How a nanobody meets a copper chaperone: reading the interface one replacement at a time

The target is the copper chaperone PCu(A)C from Leptospira idonii, and the sequence here may be one domain of it. Proteins of this family help deliver copper to cytochrome c oxidase.

Target sequence: MREKANSHFPIIFMRVLLFQKINITNLTILLLFQVNLFFSCTKETGREKEEGAIVADLWMRPRPPGVRMVSIYGKIQNNGSYERKILSWQSSSFSSLEMHESKLDEKGIMRMKEIPLPVVLPVGESNWEPGSTHIMGIGAVSEKEEEAFLEVQWEDGKKSVWKVEIRK

The site has two parts. One is a set of strands rich in methionine, with M69, M110, M112 and M136 alongside V70, S71, Y73 and I109. The other is a loop running from R61 to R68, where prolines P62, P64 and P65 sit among arginines. P130 lies in another loop nearby.

The binder is a nanobody, a single antibody domain that reaches its target mainly through three loops, CDR1, CDR2 and CDR3. Its residues are numbered sequentially along the chain, not by an antibody scheme.

Starting nanobody: EVQLQASGGGLVQAGGSLRLSCAASRSILSFINLGWYRQAPGKQRELVASIALDGETYYPDSVKGRFAISRDNAENTVYLQMNSLKPEDTAVYYCNTVDFWMRQFWGQGTQVTVSS

Co-folded model of the target and the binder:
């Protein structure tokens, strides 16, 4: 988080002051005028954050009776300037969550391999889809068919909550 | 295409034991869940055992303690050990797998008949 500073002068103010060789009387009048413009300009939009917002569109299929695992797929958009790292995650819907990748071996057999934490989320779109990378929900706590929420802790100490929709 | 071949059914006296086998045409590590279901005449198909990819098992109360599901990953085979069999265990037994896309695959049934 960079303090907008907060007290950032507009660079334009600095340039105007540096550019003008100054008569003191004229500077006083000009400065008062610029201060008024400065105060007017500082009352702008309210929402300042969102740089680096993560947008998740996740889904899972209904589980057959007695099945306590499910694959979670979807798209994750990292709108920031830097990759993000998932330090841990959890959900009240599952005993645990794991990231897995799928690949076919030389004999055409699908093999699953866990991707250990921290999980890297590159800048831009990540598409977790069947046959590639997915989240595995393990030890489902309810037989009821309902949406899940994943609580994500990022390496920078921030947290997110991702909704997982049921899609048929 | 996934093919499941169930075998090992037959006639057994009450109190006896029977072991069902289900051979899969693909690696059973490609499934998130393996299960056994049964259906008696005039009844709905019911789950009797399941085992998840991480090894967690589940049994309904009607068979808990008497039935045990297991798997042999090298042979791509799922087993159901049935002990202390009762006449009410008489049914057609079906093996089932669920893949990572949540698609279900079913084997042919094998008849288990428990005489009193």
């Amino acid at each position: 988080m960079r303090e907008k500073a907060n007290s950032h002068f507009p660079i334009i103010f600095m340039r105007v002051l540096l550019f003008q060789k100054i008569n003191i009387t004229n500077l006083t009048i000009l400065l008062l005028f610029q201060v008024n413009l400065f105060f007017s300009c500082t009352k702008e939009t309210g929402r300042e954050k969102e740089e680096g917002a993560i947008v998740a569109d996740l889904w899972m299929r209904p589980r057959p009776p007695g099945v306590r695992m499910v694959s979670i797929y979807g798209k994750i958009q990292n709108n920031g300037s830097y990759e993000r790292k998932i330090l841990s995650w959890q959900s009240s819907s599952f005993s645990s969550l794991e990231m897995h990748e799928s690949k076919l071996d030389e004999k055409g057999i699908m093999r699953m391999k866990e991707i250990p934490l921290p999980v890297v989320l590159p800048v831009g779109e990540s598409n977790w889809e069947p046959g590639s990378t997915h989240i595995m929900g393990i030890g489902a706590v309810s037989e009821k068919e309902e949406e899940a929420f994943l609580e994500v802790q990022w390496e920078d100490g921030k947290k997110s909550v991702w909704k997982v929709e049921i899609r048929k | 295409e996934v093919q499941l071949q169930a075998s090992g059914g037959g006639l057994v006296q009450a109190g006896g034991s029977l072991r069902l086998s289900c051979a899969a045409s693909r690696s059973i590590l490609s499934f998130i869940n393996l299960g056994w279901y049964r259906q008696a005449p005039g009844k709905q198909r019911e789950l009797v055992a399941s085992i998840a990819l991480d090894g967690e098992t589940y049994y309904p109360d009607s068979v808990k303690g008497r039935f045990a599901i297991s798997r042999d990953n090298a042979e791509n085979t799922v087993y159901l050990q049935m002990n202390s069999l009762k006449p009410e265990d008489t049914a057609v037994y079906y093996c089932n797998t669920v893949d990572f896309w949540m698609r279900q695959f079913w084997g042919q049934g094998t008849q288990v008949t428990v005489s009193s």

Nothing here is measured: structures and outcomes alike are computed, and each effect comes from comparing how a structure prediction model rates the interface with and without the change. Each mutant is judged against the baseline, the best design so far.

Q: Binder residue D54 sits in CDR2 and packs against target M69. What happens with D54→N, which removes the negative charge and keeps nearly the same size?

A: The mutant ranks about level with the baseline, which stays as it is. N54 still packs against M69. The likely reason is that M69 is uncharged, so the lost charge has no partner there to miss it.

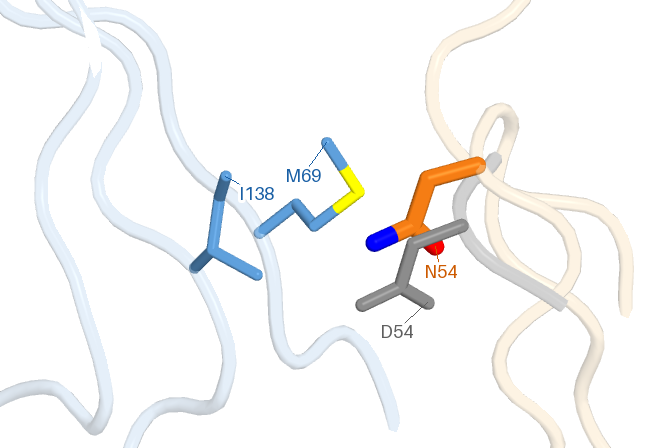
Close-up of D54→N beside target residues M69 and I138, with the old side chain gray, the new one orange and the target blue. Dashes in these pictures mark polar contacts in a single prediction; the text counts only contacts that most of the models share.

Q: In CDR3, binder V98 packs against target P64. What does V98→W do, putting a large aromatic ring where a small greasy side chain was?

A: The mutant ranks far lower, and the baseline is kept. The model no longer settles on a trustworthy arrangement, so there are no new contacts to read. Size is a plausible cause, since tryptophan is much bulkier than valine.

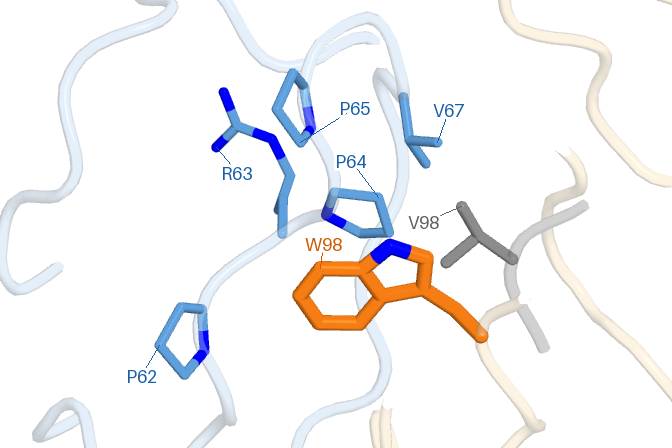
Close-up of V98→W near target residues P62, R63, P64, P65 and V67.

Q: Now two replacements together, I32→D in CDR1 and L53→Q in CDR2. In the baseline, I32 packs against target M69 and M136, while L53 only grazes M69. What is the combined effect?

A: Predicted binding is far weaker, and the baseline does not change. Again no reliable pose emerges. Placing a charged aspartate where isoleucine met two methionines probably hurts, but the pair was tried together, so the blame cannot be divided.

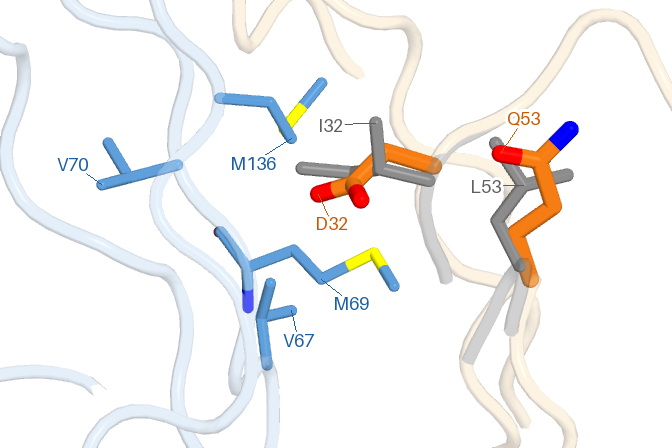
Close-up of I32→D and L53→Q near target residues V67, M69, V70 and M136.

Q: Binder Q104, late in CDR3, packs against target P64. What follows from Q104→D, a shorter side chain with a negative charge?

A: This mutant is predicted to bind far more weakly, so the baseline remains. The model gives no dependable placement for D104. One possible reason is that a charged side chain is a poorer match for proline than a neutral one.

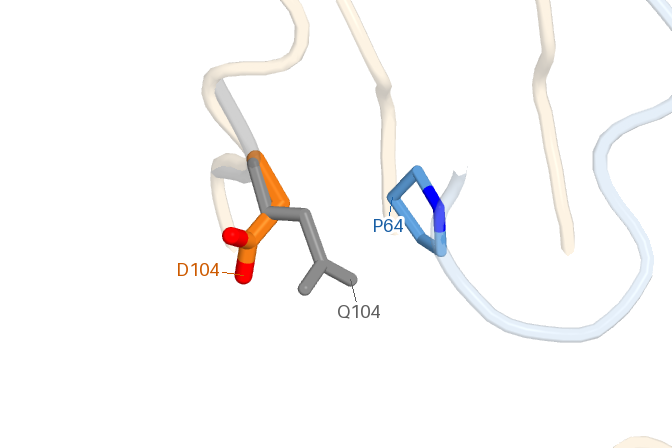
Close-up of Q104→D, with the mutant laid onto the baseline's pose, near target residue P64.

Q: Another pair: L29→K in CDR1 and S50→N in CDR2. At this stage L29 makes only slight contact with target R111, and S50 only slight contact with target G66. Where does the mutant land?

A: About level, so the baseline is not replaced. N50's side chain now hydrogen-bonds to the target backbone at P65 and G66, and binder Y58 comes to pack on G66. K29, however, sits close to R111, and two positive charges repel. The gain and the cost may offset each other, though the pair does not prove it.

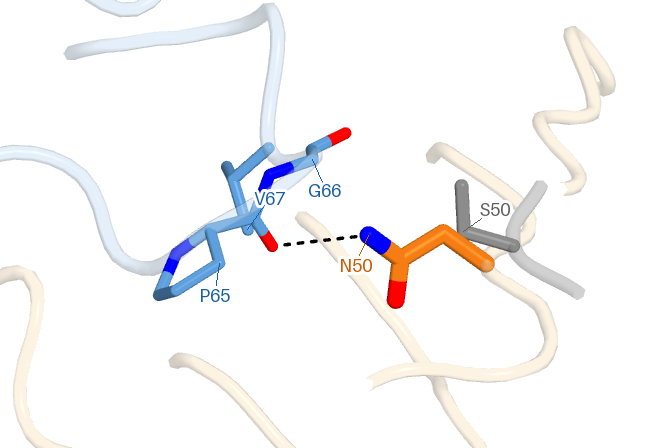
Close-up of S50→N near target residues P65, G66 and V67.

Q: Binder F100 is in CDR3. Its backbone hydrogen-bonds to target S71 and Y73, and its ring packs on M112 and M136. What does F100→Q do, trading the aromatic ring for a polar chain?

A: It ranks about the same, and the baseline carries on. The backbone bonds to S71 and Y73 survive, as does packing on M112. Contact with M136 goes, while Q100 gains a hydrogen bond to target S102 and binder V98 now packs on V67. The new polar contact may make up for the lost ring.

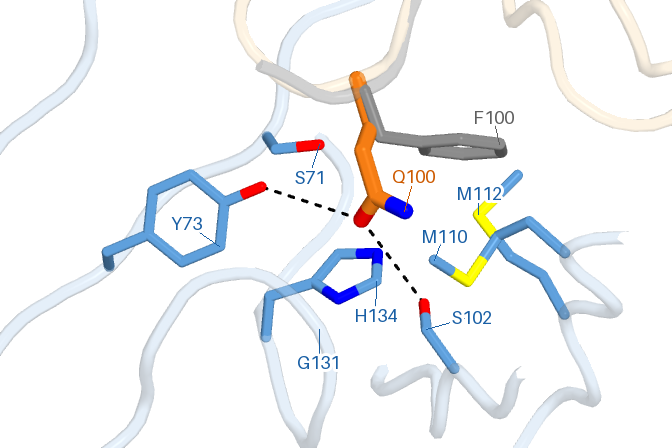
Close-up of F100→Q near target residues S71, Y73, S102, M110, M112, G131 and H134.

Q: Binder Y58, in CDR2, has no steady contact with the target in the baseline. What does Y58→V do, swapping a large aromatic side chain for a small greasy one?

A: The mutant ranks higher and becomes the new baseline. V58 packs against target R68. Perhaps the smaller side chain simply fits better beside the arginine.

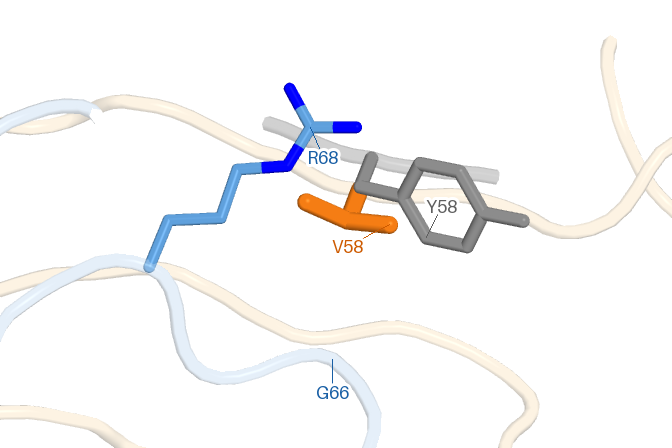
Close-up of Y58→V near target residues G66 and R68.

Q: With V58 in place, turn to binder S27 in CDR1, which packs on target I109. What does S27→Y do, adding a large aromatic ring?

A: Hardly anything: the mutant ranks about equal, and the V58 baseline stands. Y27 still packs on I109, and binder I32 gains packing on V70. The contacts do not explain why the added bulk brings no benefit.

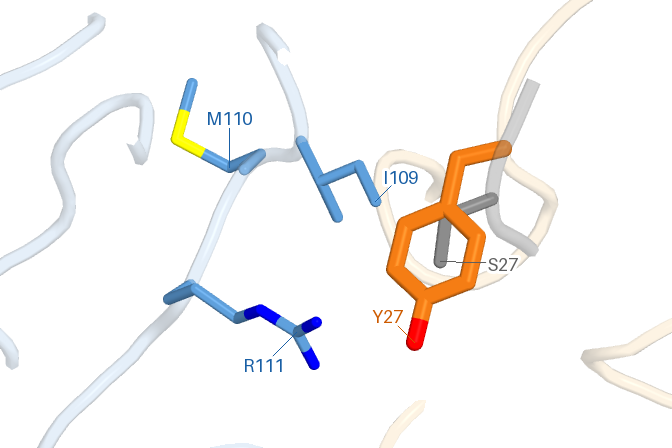
Close-up of S27→Y near target residues I109, M110 and R111.

Q: Two CDR3 replacements come together, M102→Y and Q104→I. Binder M102 packs on target R61, R63 and V70, and Q104 packs on P64. What is the result?

A: The pair is expected to hurt badly, ranking far lower, and the baseline is retained. No confident arrangement is left to inspect. Tyrosine's bulk and isoleucine's loss of polarity are both candidates, and this mutant cannot separate them.

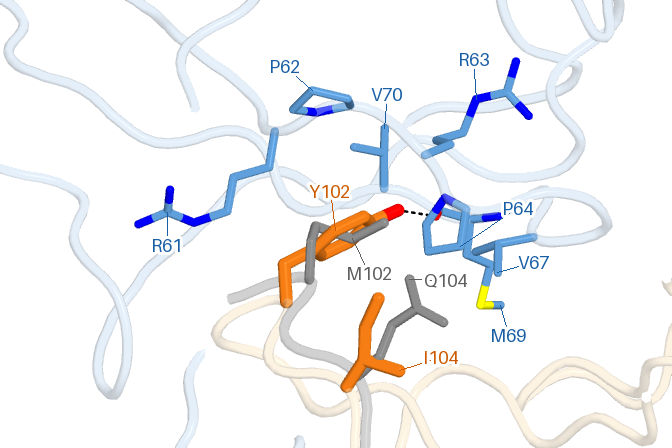
Close-up of M102→Y and Q104→I near target residues R61, P62, R63, P64, V67, M69 and V70.

Q: Next, S30→N in CDR1 with S50→T in CDR2. Binder S30 makes only slight contact with target M110, while S50's side chain now hydrogen-bonds to the backbone of G66. What do the two do together?

A: Predicted binding is far stronger, and this mutant becomes the baseline. N30's side chain hydrogen-bonds to the target backbone at G108 and M110 and packs on I109. T50 keeps the bond to G66 and adds packing there. Binder L29 now packs on I109 and Y37 on P64 and P65, while S27 lets go of I109. Asparagine's longer polar side chain probably helps it reach the backbone, but the two replacements share the credit.

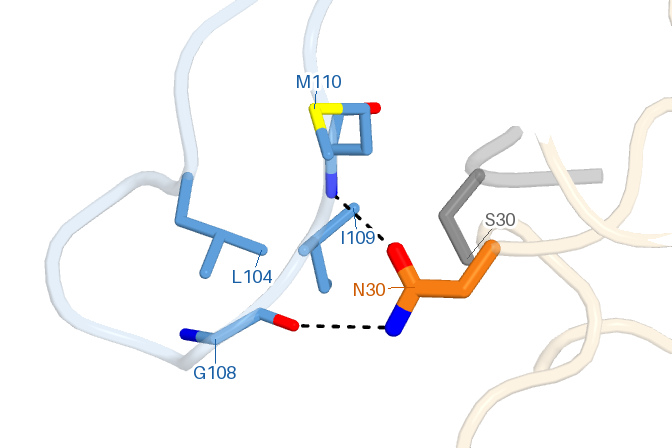
Close-up of S30→N near target residues L104, G108, I109 and M110.

Q: What if the same stretch of CDR1 is altered with L29→G and N30→S? In the new baseline, binder L29 packs on target I109, and N30 makes the backbone bonds and packing just described.

A: The mutant ranks far lower, so the baseline holds. G29 and S30 each make only slight contact with M110. Elsewhere, binder Y37 and V98 lose P64, and M102 loses S71. Both new side chains are smaller, which probably leaves less to hold the strand, though their shares cannot be told apart.

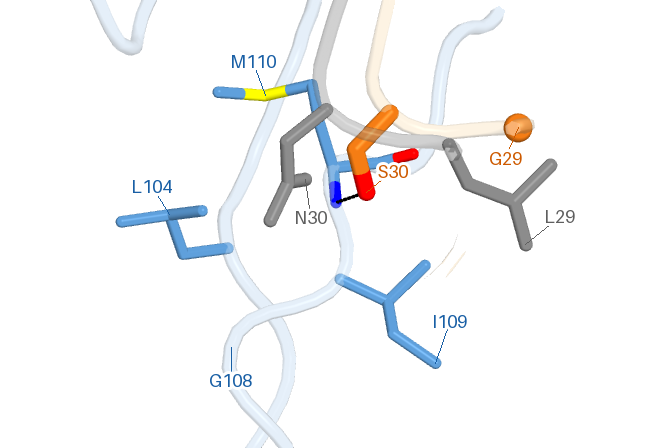
Close-up of L29→G and N30→S near target residues L104, G108, I109 and M110.

Q: Binder W101, in CDR3, packs on target M110 and P130, and its backbone hydrogen-bonds to R61 and Y73. How does W101→D fare?

A: It ranks lower, and the baseline is unchanged. The backbone bond to R61 remains, but the one to Y73 and the packing on M110 and P130 are gone. Binder N30 also loses I109, and Y37 loses P64 and P65. A small charged side chain likely cannot replace the packing of a large aromatic one.

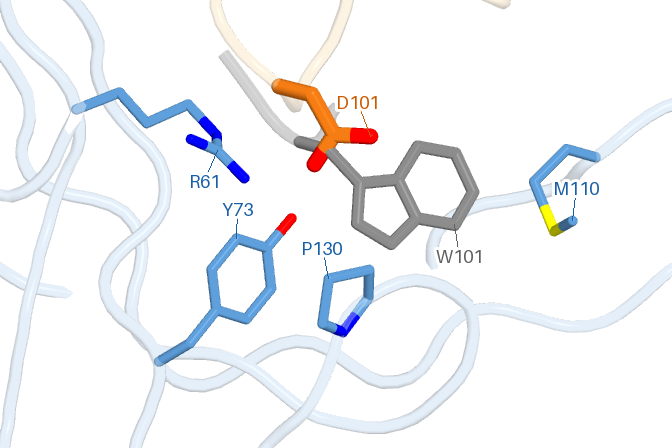
Close-up of W101→D near target residues R61, Y73, M110 and P130.

Q: Binder N33 sits in CDR1 and packs on target V67. What does N33→M do, exchanging a polar side chain for a longer, greasy one?

A: Predicted binding is far weaker, and the baseline stays. Yet M33 still packs on V67, and binder W101 and R103 even gain contacts, with G131 and R61. The losses lie elsewhere: N30 from I109, Y37 from P64 and L47 from G66. Methionine's extra length may disturb its surroundings, but the contacts alone do not account for so large a drop.

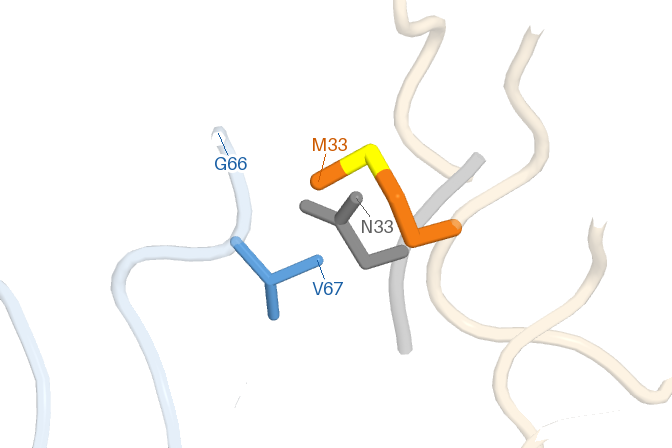
Close-up of N33→M near target residues G66 and V67.

Q: Consider L29→R in CDR1 with F100→Y in CDR3. Binder L29 packs on target I109. F100 packs on M110, M112 and P130, with a backbone bond to S71. What comes of the pair?

A: This mutant is predicted to bind more weakly, and the baseline is kept. R29 only grazes I109 and M110. Y100 keeps its bond to S71, adds one to Y73, and packs on M110, M112 and M136. Binder L53 gains M69, and W101 gains W59 and R61, but Y37 loses P64 and P65, and V98 loses P64. A charged residue in leucine's place is a likely weakness, though the pair leaves this unproven.

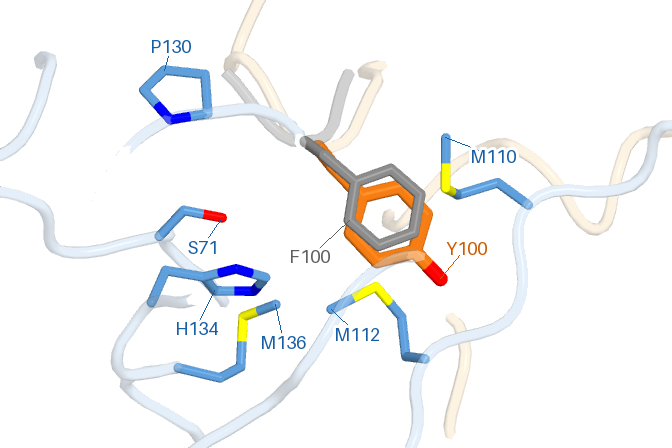
Close-up of F100→Y near target residues S71, M110, M112, P130, H134 and M136.

Q: In CDR2, L53→N is combined with E56→Y. Binder L53 only brushes target M69 and M112, while E56 forms a salt bridge with R68. What changes?

A: The mutant ranks lower, and the baseline does not move. N53 still grazes M69, and Y56 packs on R68 without the salt bridge. Binder N30 also loses I109, while Y37 and W106 lose P64. Losing the charge that pairs with R68 is a reasonable suspect, though L53→N may contribute.

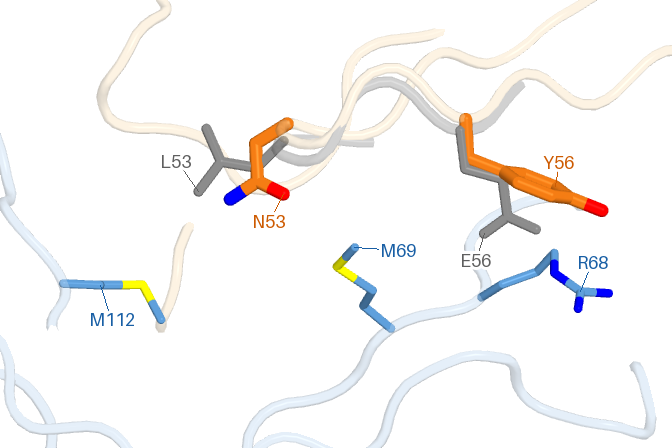
Close-up of L53→N and E56→Y near target residues R68, M69 and M112.

Q: What about L29→F in CDR1 with L53→S in CDR2? Binder L29 packs on target I109, and L53 makes slight contact with M69 and M112.

A: Predicted binding is weaker, so the baseline remains. F29 still packs on I109, and S53 still brushes M69. But binder N30 loses its bond to G108 and its packing on I109, and W106 loses P64. Phenylalanine's larger ring may crowd N30, but the double change leaves that open.

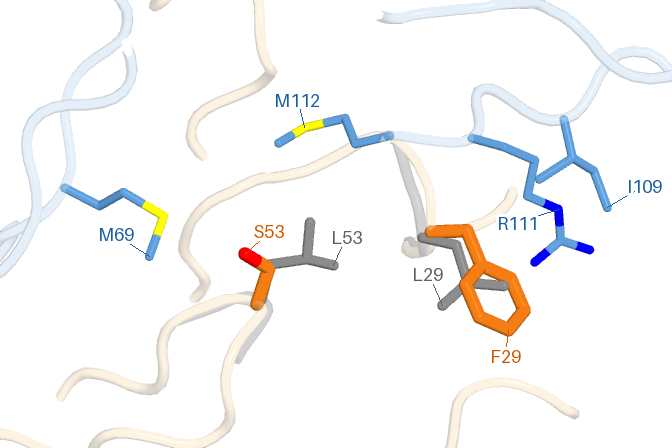
Close-up of L29→F and L53→S near target residues M69, I109, R111 and M112.

Q: Finally, L29→A alone. Binder L29 packs on target I109, and alanine is greasy too, only much smaller. Does it suffice?

A: It ranks lower, and the baseline stands. A29 has no steady contact with the target. Binder N30 loses its bond to G108 and its packing on I109, and W101 loses M110. Alanine is probably too small to reach I109, and with no second replacement, the drop belongs to this position.

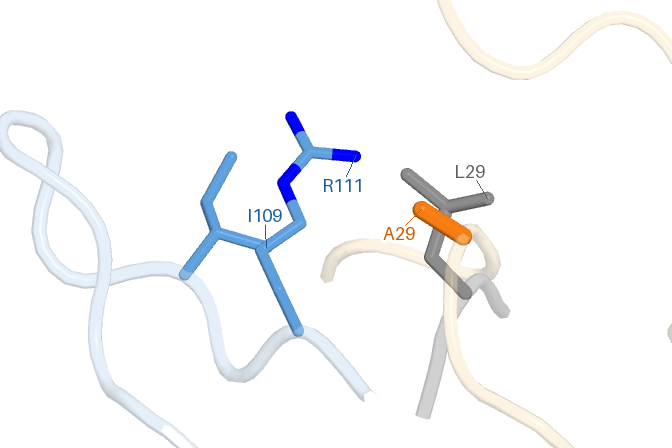
Close-up of L29→A near target residues I109 and R111.

The best design overall is therefore the last baseline, which carries S30→N, S50→T and Y58→V and ranks far higher than the starting nanobody.

Final nanobody: EVQLQASGGGLVQAGGSLRLSCAASRSILNFINLGWYRQAPGKQRELVATIALDGETVYPDSVKGRFAISRDNAENTVYLQMNSLKPEDTAVYYCNTVDFWMRQFWGQGTQVTVSS

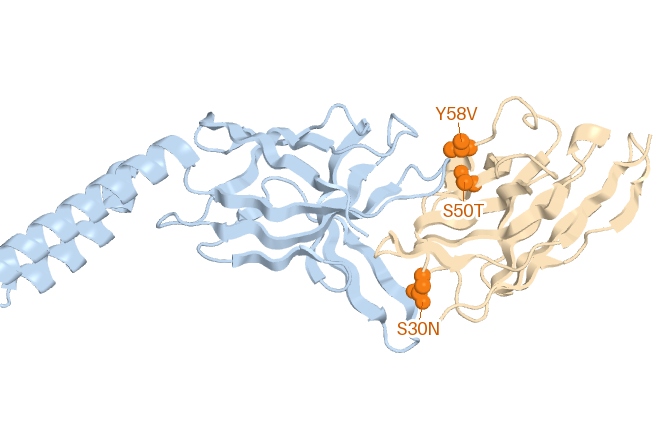
The whole final complex, with the target pale blue, the binder pale orange and the side chains that differ from the start as orange spheres.

What does this target want from a binder? On the I109 strand, the predictions favor a leucine at binder position 29, since alanine alone weakens the result. Beside it they favor asparagine at 30, whose side chain bonds to the target backbone, although its benefit was only seen together with threonine at 50.

Around the proline loop, they favor a modest side chain at 98 and a neutral glutamine at 104, both against P64. Tryptophan at 98 and aspartate at 104 each fare far worse. Near R68, a small greasy valine at 58 helps, and a glutamate at 56 offers a matching charge, though its value was tested only alongside a change at 53.

On the methionine-rich face, a large aromatic at 101 is favored over aspartate. Position 100 is more forgiving: its backbone bond to S71 persists with phenylalanine, glutamine or tyrosine, and glutamine ranks level. Positions 27 and 54 also tolerate the replacements tried. Asparagine at 33 is worth keeping, since methionine there ranks far lower despite holding its contact.

What the predictions advise against is oversized side chains in tight places, charge where the target offers only greasy surface, and positive charge near R111. Those are computed preferences, and whether any of these nanobodies truly binds is still unknown.